# Reshaping a minibinder, one side chain at a time

A cysteine flanked by two tyrosines sits in a loop of this target, a nucleotide modification associated domain-containing protein from Oscillospiraceae. A 91-residue minibinder was modelled against that loop and the neighbouring strands and helices. Everything said here about structures and binding comes from computational prediction, and none of it was measured.

Target sequence: MVWESKKHVVPRLDYFENQGVMTGSKEFPRVDHMIDEFRYKLETVGESIKGYVWHGPYCYNYCRDNGQIKAEAEFPLTKEGTDEIFHWLEEMYTVMERESRVGN

Starting binder: GVVDVEAKLIKKLKFEYYTVYFYEFLDPDGDLYFLKVVIDENKNVNVMVLDEKGNDVGRARSYYDEKGRLVVNIYLDENLKPDDPLRAILQ

Modelled complex:
């Protein structure tokens, strides 16, 4: 279990219906967040919610411009889509947490 | 140490399940930035750090202090080395 609840991770559908944009993060265990952390962005694009994940500490725009976005995904602008986003974020955190351990 | 900055509320947008607050602040060099603060019905707080064009240019960590004030530590991307964060106490 990566997060205890979706409520702290993914906004309600109405936020996206109102064209909301948000970014979030989660620390990797025993990793200084000024070195690395899980970062994500969610935004409404047309009739969809688009998600992005990357290794921090830098912001979305910097990482996008430098080709450092790890993964992107697109979900329906529906309540079910927000559940799919949460699942995807949990999967990506698990993958990226393992990447944070590289070299040891 | 932490460098305190004054954040001034410039806009509040209230929705059914959340409220969006925009603050402006100046960094120590006098450059203008904004905080977009979203607080939902369950008191979950999300903060974005924006430049004048609305670009995401940093990150923030927030918490409530012992007096119940929302405190935001701001890390601007232009300071890519470990430096003290900027700190704002939001009213």
């Amino acid at each position: 279990m990566v997060w205890e609840s979706k409520k702290h991770v993914v906004p309600r559908l109405d936020y996206f219906e109102n064209q909301g944009v948000m970014t979030g993060s989660k620390e990797f265990p025993r990793v200084d967040h000024m070195i690395d952390e899980f970062r994500y962005k969610l935004e409404t694009v047309g009739e969809s919610i688009k998600g992005y994940v990357w290794h921090g500490p830098y912001c979305y725009n910097y990482c996008r411009d430098n080709g450092q976005i790890k993964a992107e995904a697109e979900f329906p602008l529906t309540k079910e889509g927000t559940d799919e986003i949460f699942h995807w974020l949990e999967e990506m955190y698990t993958v990226m947490e393992r990447e944070s351990r590289v070299g040891n | 140490g932490v460098v305190d900055v004054e954040a001034k509320l410039i806009k509040k947008l209230k929705f059914e399940y959340y409220t969006v607050y925009f603050y402006e602040f100046l960094d120590p060099d006098g450059d203008l930035y904004f905080l977009k603060v979203v607080i939902d019905e369950n008191k979950n707080v999300n903060v974005m750090v924006l430049d004048e064009k609305g670009n995401d240019v940093g990150r923030a960590r927030s918490y409530y202090d012992e007096k119940g004030r929302l405190v935001v530590n701001i890390y601007l991307d232009e300071n890519l080395k470990p430096d003290d964060p900027l700190r704002a106490i939001l009213q």

The binder met the target with several strands and their connecting loops. Each design made a change to the current lead, the best design so far, and was compared with it.

## 1. Y18L

Binder Y18, on the second strand, lay against target Y15 and hydrogen-bonded to target N18. Replacing it with leucine brought a large predicted loss. The binder could no longer be placed reliably, perhaps because leucine offers neither a flat ring nor a hydroxyl.

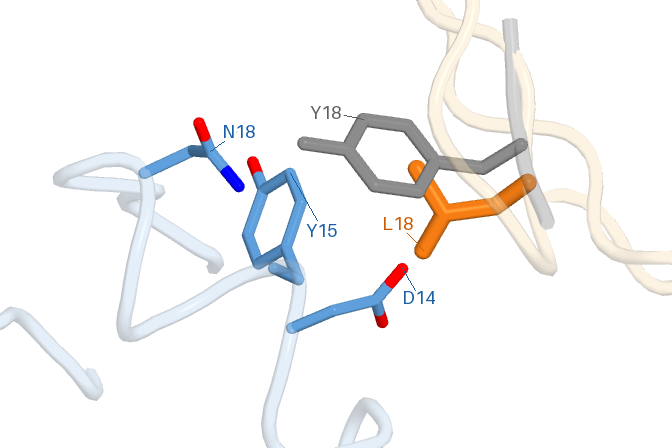
Y18L beside target D14, Y15 and N18, with the old side chain in gray, the new one in orange and target residues in blue. Here and below, any dashes link polar atoms that lie close in one sampled model; the text follows the consensus of the predictions, so the two can differ.

## 2. D40Y

On the binder's third strand, D40 only grazed target K7. With tyrosine there, the design was a far poorer predicted binder. Its position on the target was uncertain; the ring may have been too bulky, or the negative charge useful near the lysine.

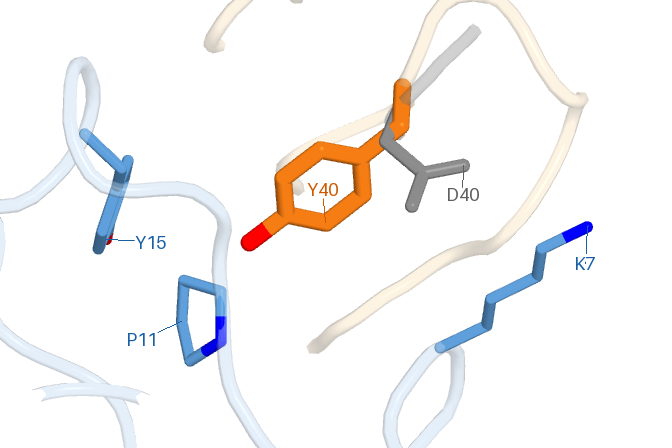
D40Y with target K7, P11 and Y15.

## 3. Y17L

Binder loop residue Y17 rested against target R12 and D14. The leucine version was predicted to bind worse. No dependable arrangement emerged, but a tyrosine ring can lie along an arginine's flat charged group, which leucine probably imitates poorly.

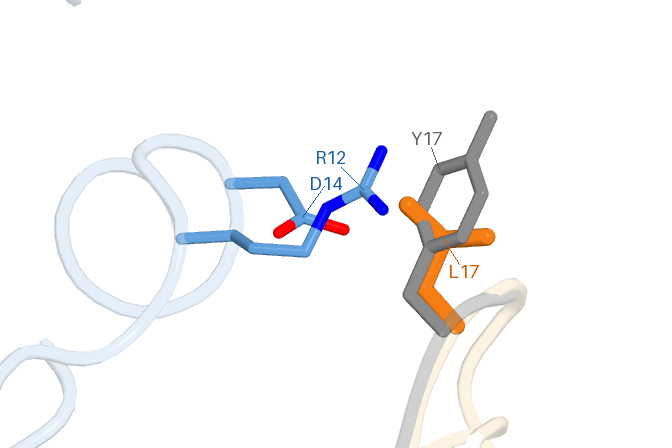
Y17L with target R12 and D14.

## 4. D56Y

D56, in a binder loop, sat just within reach of target T23, C59, Y60 and N61. Changing it to tyrosine caused a large predicted loss. The complex was too uncertain to interpret, though the available space may not have suited a rigid ring.

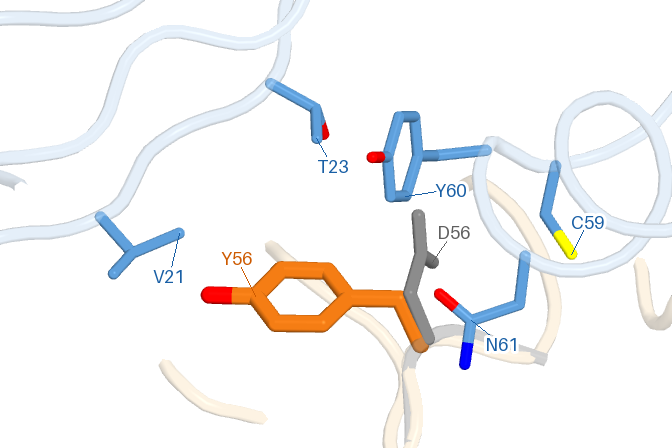
D56Y laid onto the earlier design's pose, with target V21, T23, C59, Y60 and N61.

## 5. D77A

Binder loop residue D77 nestled against target Y58 and C59 and hydrogen-bonded to the cysteine's backbone. Trimming it to alanine made a much poorer predicted binder, with no trustworthy placement. A methyl group cannot accept that hydrogen bond, which may have anchored the loop.

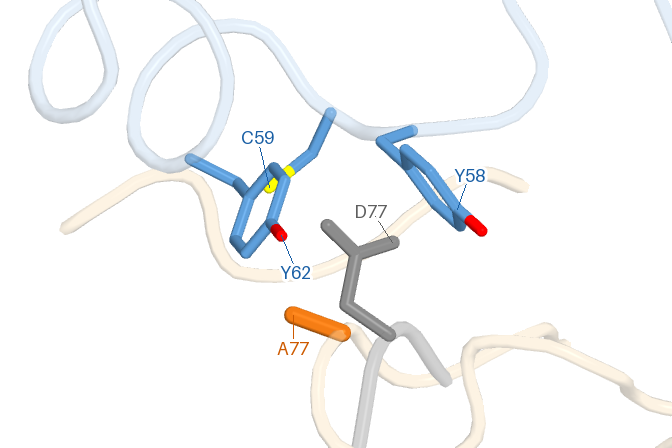
D77A with target Y58, C59 and Y62.

## 6. L80M

Nearby, binder L80 leaned on target Y58. With methionine in its place, the design was predicted to bind far worse. It gave no reliable contacts to explain this. Both side chains are hydrophobic, so leucine's branched, less flexible shape may have mattered.

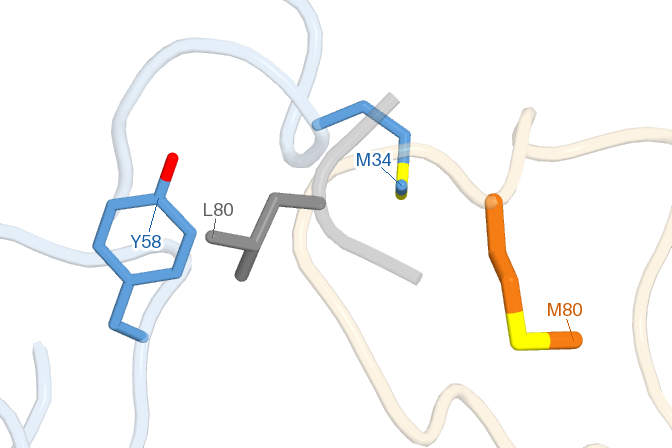
L80M laid onto the earlier design's pose, with target M34 and Y58.

## 7. Y17E

This change put glutamate where binder Y17 met target R12 and D14. The result was a large predicted loss and an unsettled complex. Glutamate could attract the arginine but also repel the aspartate, and like leucine it gave up a ring that was probably useful.

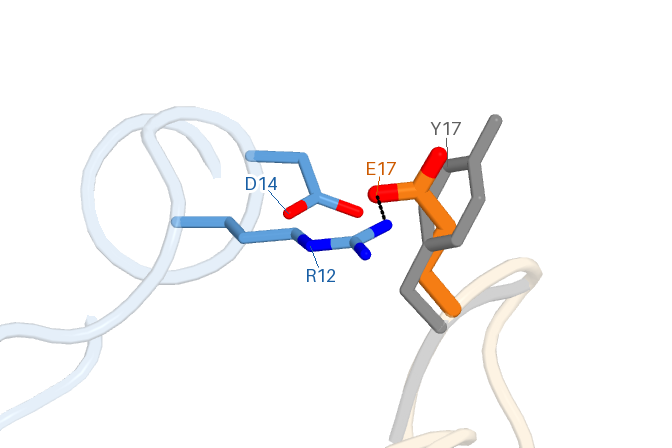
Y17E with target R12 and D14.

## 8. Y18F

Phenylalanine kept the ring that binder Y18 set against target Y15 and removed the hydroxyl available to target N18. The design was a far poorer predicted binder and could not be positioned with confidence. Apparently an aromatic ring alone was not enough.

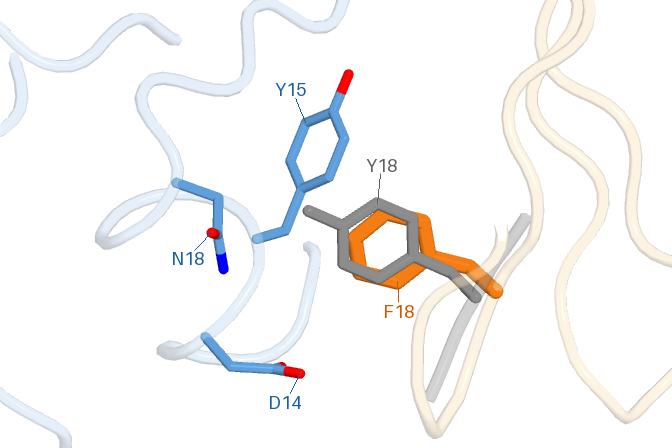
Y18F with target D14, Y15 and N18.

## 9. Y18N

Asparagine placed a small polar amide where binder Y18 touched target Y15 and N18. A large predicted loss followed, with no clear binding arrangement. Asparagine can form hydrogen bonds, but it likely lacked the reach and broad surface of tyrosine.

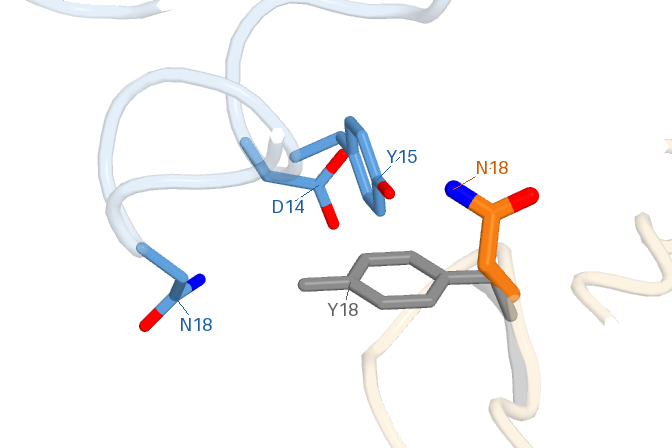
Y18N with target D14, Y15 and N18.

## 10. Y18E

Binder Y18, the partner of target Y15 and N18, next became glutamate. This design was predicted to bind much worse, and its placement was unreliable. Together with the leucine, phenylalanine and asparagine versions, it suggested that the position needed both ring and hydroxyl.

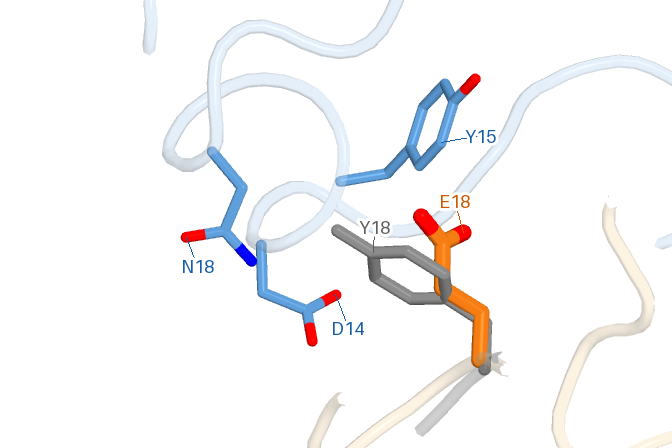
Y18E laid onto the earlier design's pose, with target D14, Y15 and N18.

## 11. D56E

Glutamate added one carbon to binder D56, which had only skimmed target T23, C59, Y60 and N61. This was a predicted gain, and the design became the current lead. Binder E56 lay against target T23 and C59, hydrogen-bonded to T23 and formed a salt bridge with target R39. The extra length probably brought the charge within reach of partners, without the bulk of tyrosine.

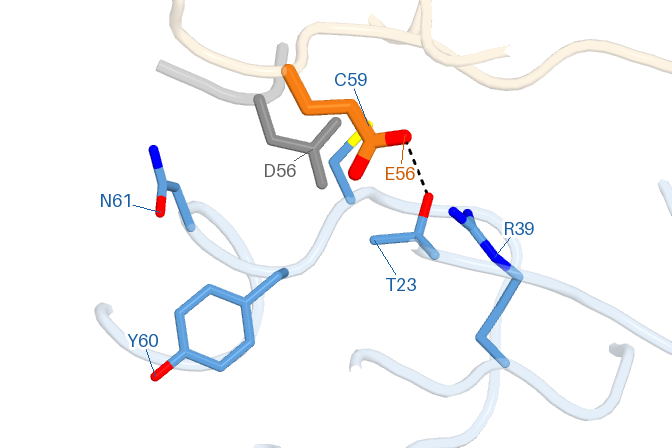
D56E with target T23, R39, C59, Y60 and N61.

## 12. V57F

Next along the binder loop, V57 made only glancing contact with target C59. Phenylalanine there produced a large predicted loss against the current lead. No credible complex was found, so crowding by the larger ring is only a guess.

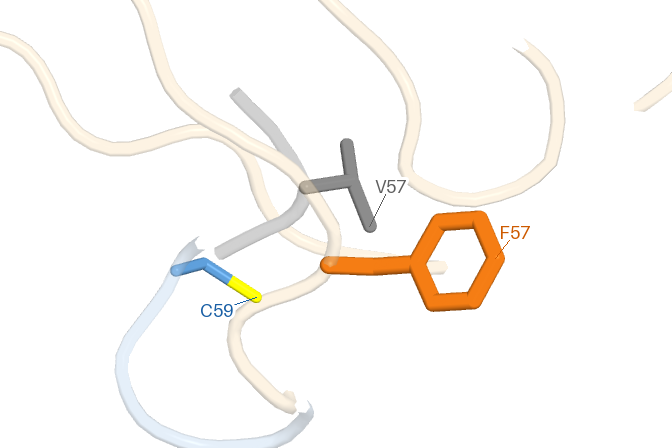
V57F with target C59.

## 13. R59P

Binder R59, on the fifth strand, hydrogen-bonded to target H33 and to the backbones of H33 and P57. It also formed a salt bridge with target E37 while pressing against the similarly charged target R39. Swapping it for proline made a much poorer predicted binder, with no settled position. Proline lacks a backbone NH and restricts backbone angles, so it may have distorted the strand.

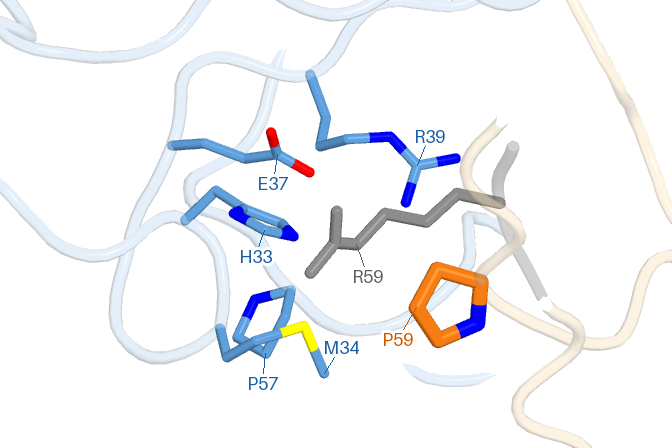
R59P with target H33, M34, E37, R39 and P57.

## 14. R59T

Threonine replaced the same binder arginine, with its bonds to target H33, E37 and P57 and its closeness to target R39. The design was predicted to bind better and became the current lead, carrying D56E+R59T.

Binder T59 fitted against target R39 and C59. Elsewhere, binder E56 gained a backbone hydrogen bond with target N61, binder Y17 lost contact with target D14, and binder K36 lost its hydrogen bonds to target Y15 and V21. Relief of charge repulsion plausibly outweighed the losses. Proline had removed the charge too, but threonine is much better suited to a strand.

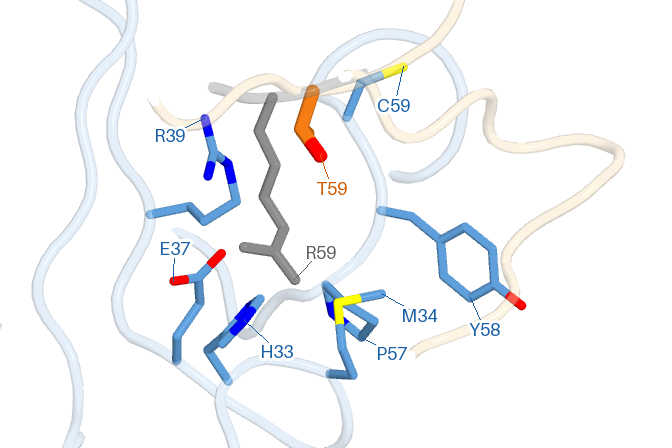
R59T with target H33, M34, E37, R39, P57, Y58 and C59.

## 15. F15L

In the current lead, binder loop residue F15 just brushed target N18. Changing it to leucine led to a large predicted loss.

Binder L15 touched target Y15 and N18. Binder Y18 picked up contacts with target P11 and R12 but lost its hydrogen bond to N18, and binder N44 lost its bond to the backbone of target K7. Binder E16 also came close to target D14, another negative charge. The closer local fit seems to have come at the expense of the surrounding interface.

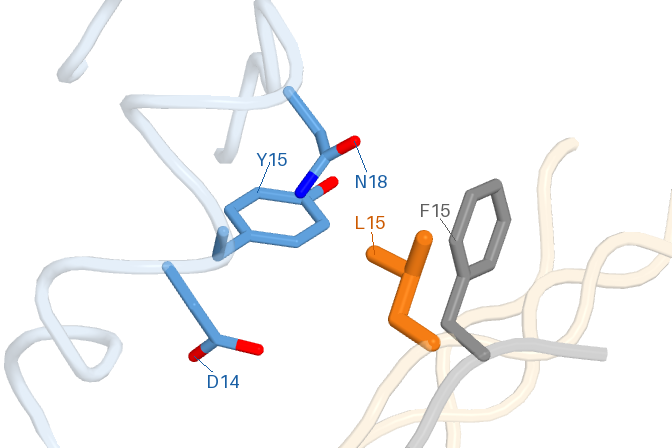
F15L with target D14, Y15 and N18.

## 16. E78H

Binder loop residue E78 had no consistent contact with the target. Histidine there gave a better predicted binder, and the change joined D56E+R59T in the current lead.

Binder H78 made no lasting contact either. Binder K36 regained its hydrogen bond to the backbone of target V21, and binder E56 traded its backbone hydrogen bond with target N61 for simple packing. These shifts do not clearly explain the gain, which may reflect altered loop shape or overall charge.

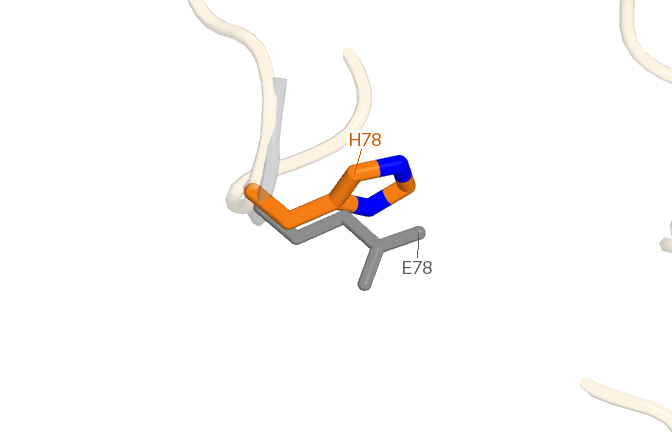
E78H, with no target residue close enough to be drawn.

## 17. D77P

Proline replaced binder D77, which still sat against target Y58 and C59 and bonded to the C59 backbone. The predicted loss was large.

Binder P77 retained only the contact with target Y58. Binder E56 lost its contact with target N61 and a salt bridge it had by then formed with target K41, while binder L80 parted from target M34. As with alanine, the missing hydrogen bond was a likely cause, and proline may also have bent the loop.

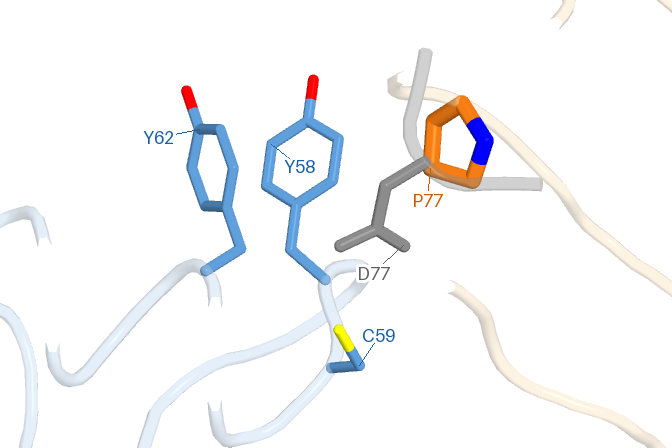
D77P with target Y58, C59 and Y62.

## The final design

The best design was D56E+R59T+E78H, from design 16. It was a far better predicted binder than the start, with a confidently modelled interface.

Final binder: GVVDVEAKLIKKLKFEYYTVYFYEFLDPDGDLYFLKVVIDENKNVNVMVLDEKGNEVGTARSYYDEKGRLVVNIYLDHNLKPDDPLRAILQ

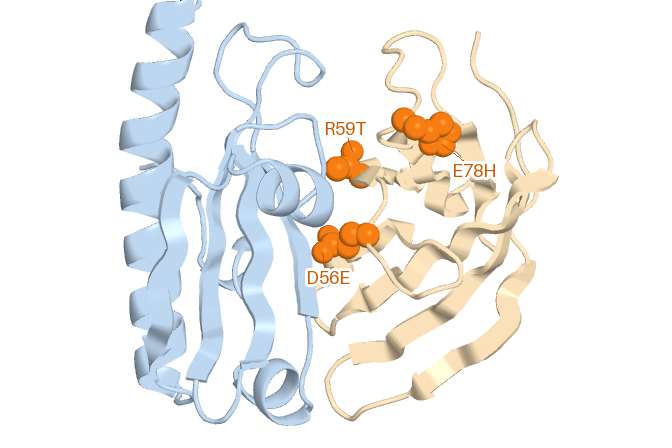
The whole final complex, with the target in pale blue, the binder in pale orange and the side chains changed by D56E+R59T+E78H as orange spheres.

## What this target wants from a binder

The predictions favor tyrosine at binder position 18, offering a ring to target Y15 and a hydrogen bond to target N18. They also favor keeping its aromatic neighbours, binder F15 and Y17, the latter beside target R12. At the target's cysteine loop, they prefer aspartate at binder position 77 to bond with the C59 backbone, and leucine at 80 to meet target M34, P57 and Y58.

Near the positive charges of target R39 and K41, the preferred residues are glutamate at binder position 56 and a small, neutral, strand-friendly threonine at 59. Histidine is favored over glutamate at binder position 78, for unclear reasons.

Other parts of the final interface were never varied, so their preferences remain untested. They include salt bridges from binder R61 to target E27 and E37 and from binder E41 to target R12, hydrogen bonds from binder K36, N44 and N46 to the target backbone, and packing by binder V38, M48, Y75 and P82.

On the binder, the predictions argue against bulky rings at the lightly touching positions 40, 56 and 57, proline at 59 or 77, and a positive charge beside target R39. Even mild-looking changes deserve caution, since Y18F and L80M each brought a large predicted loss.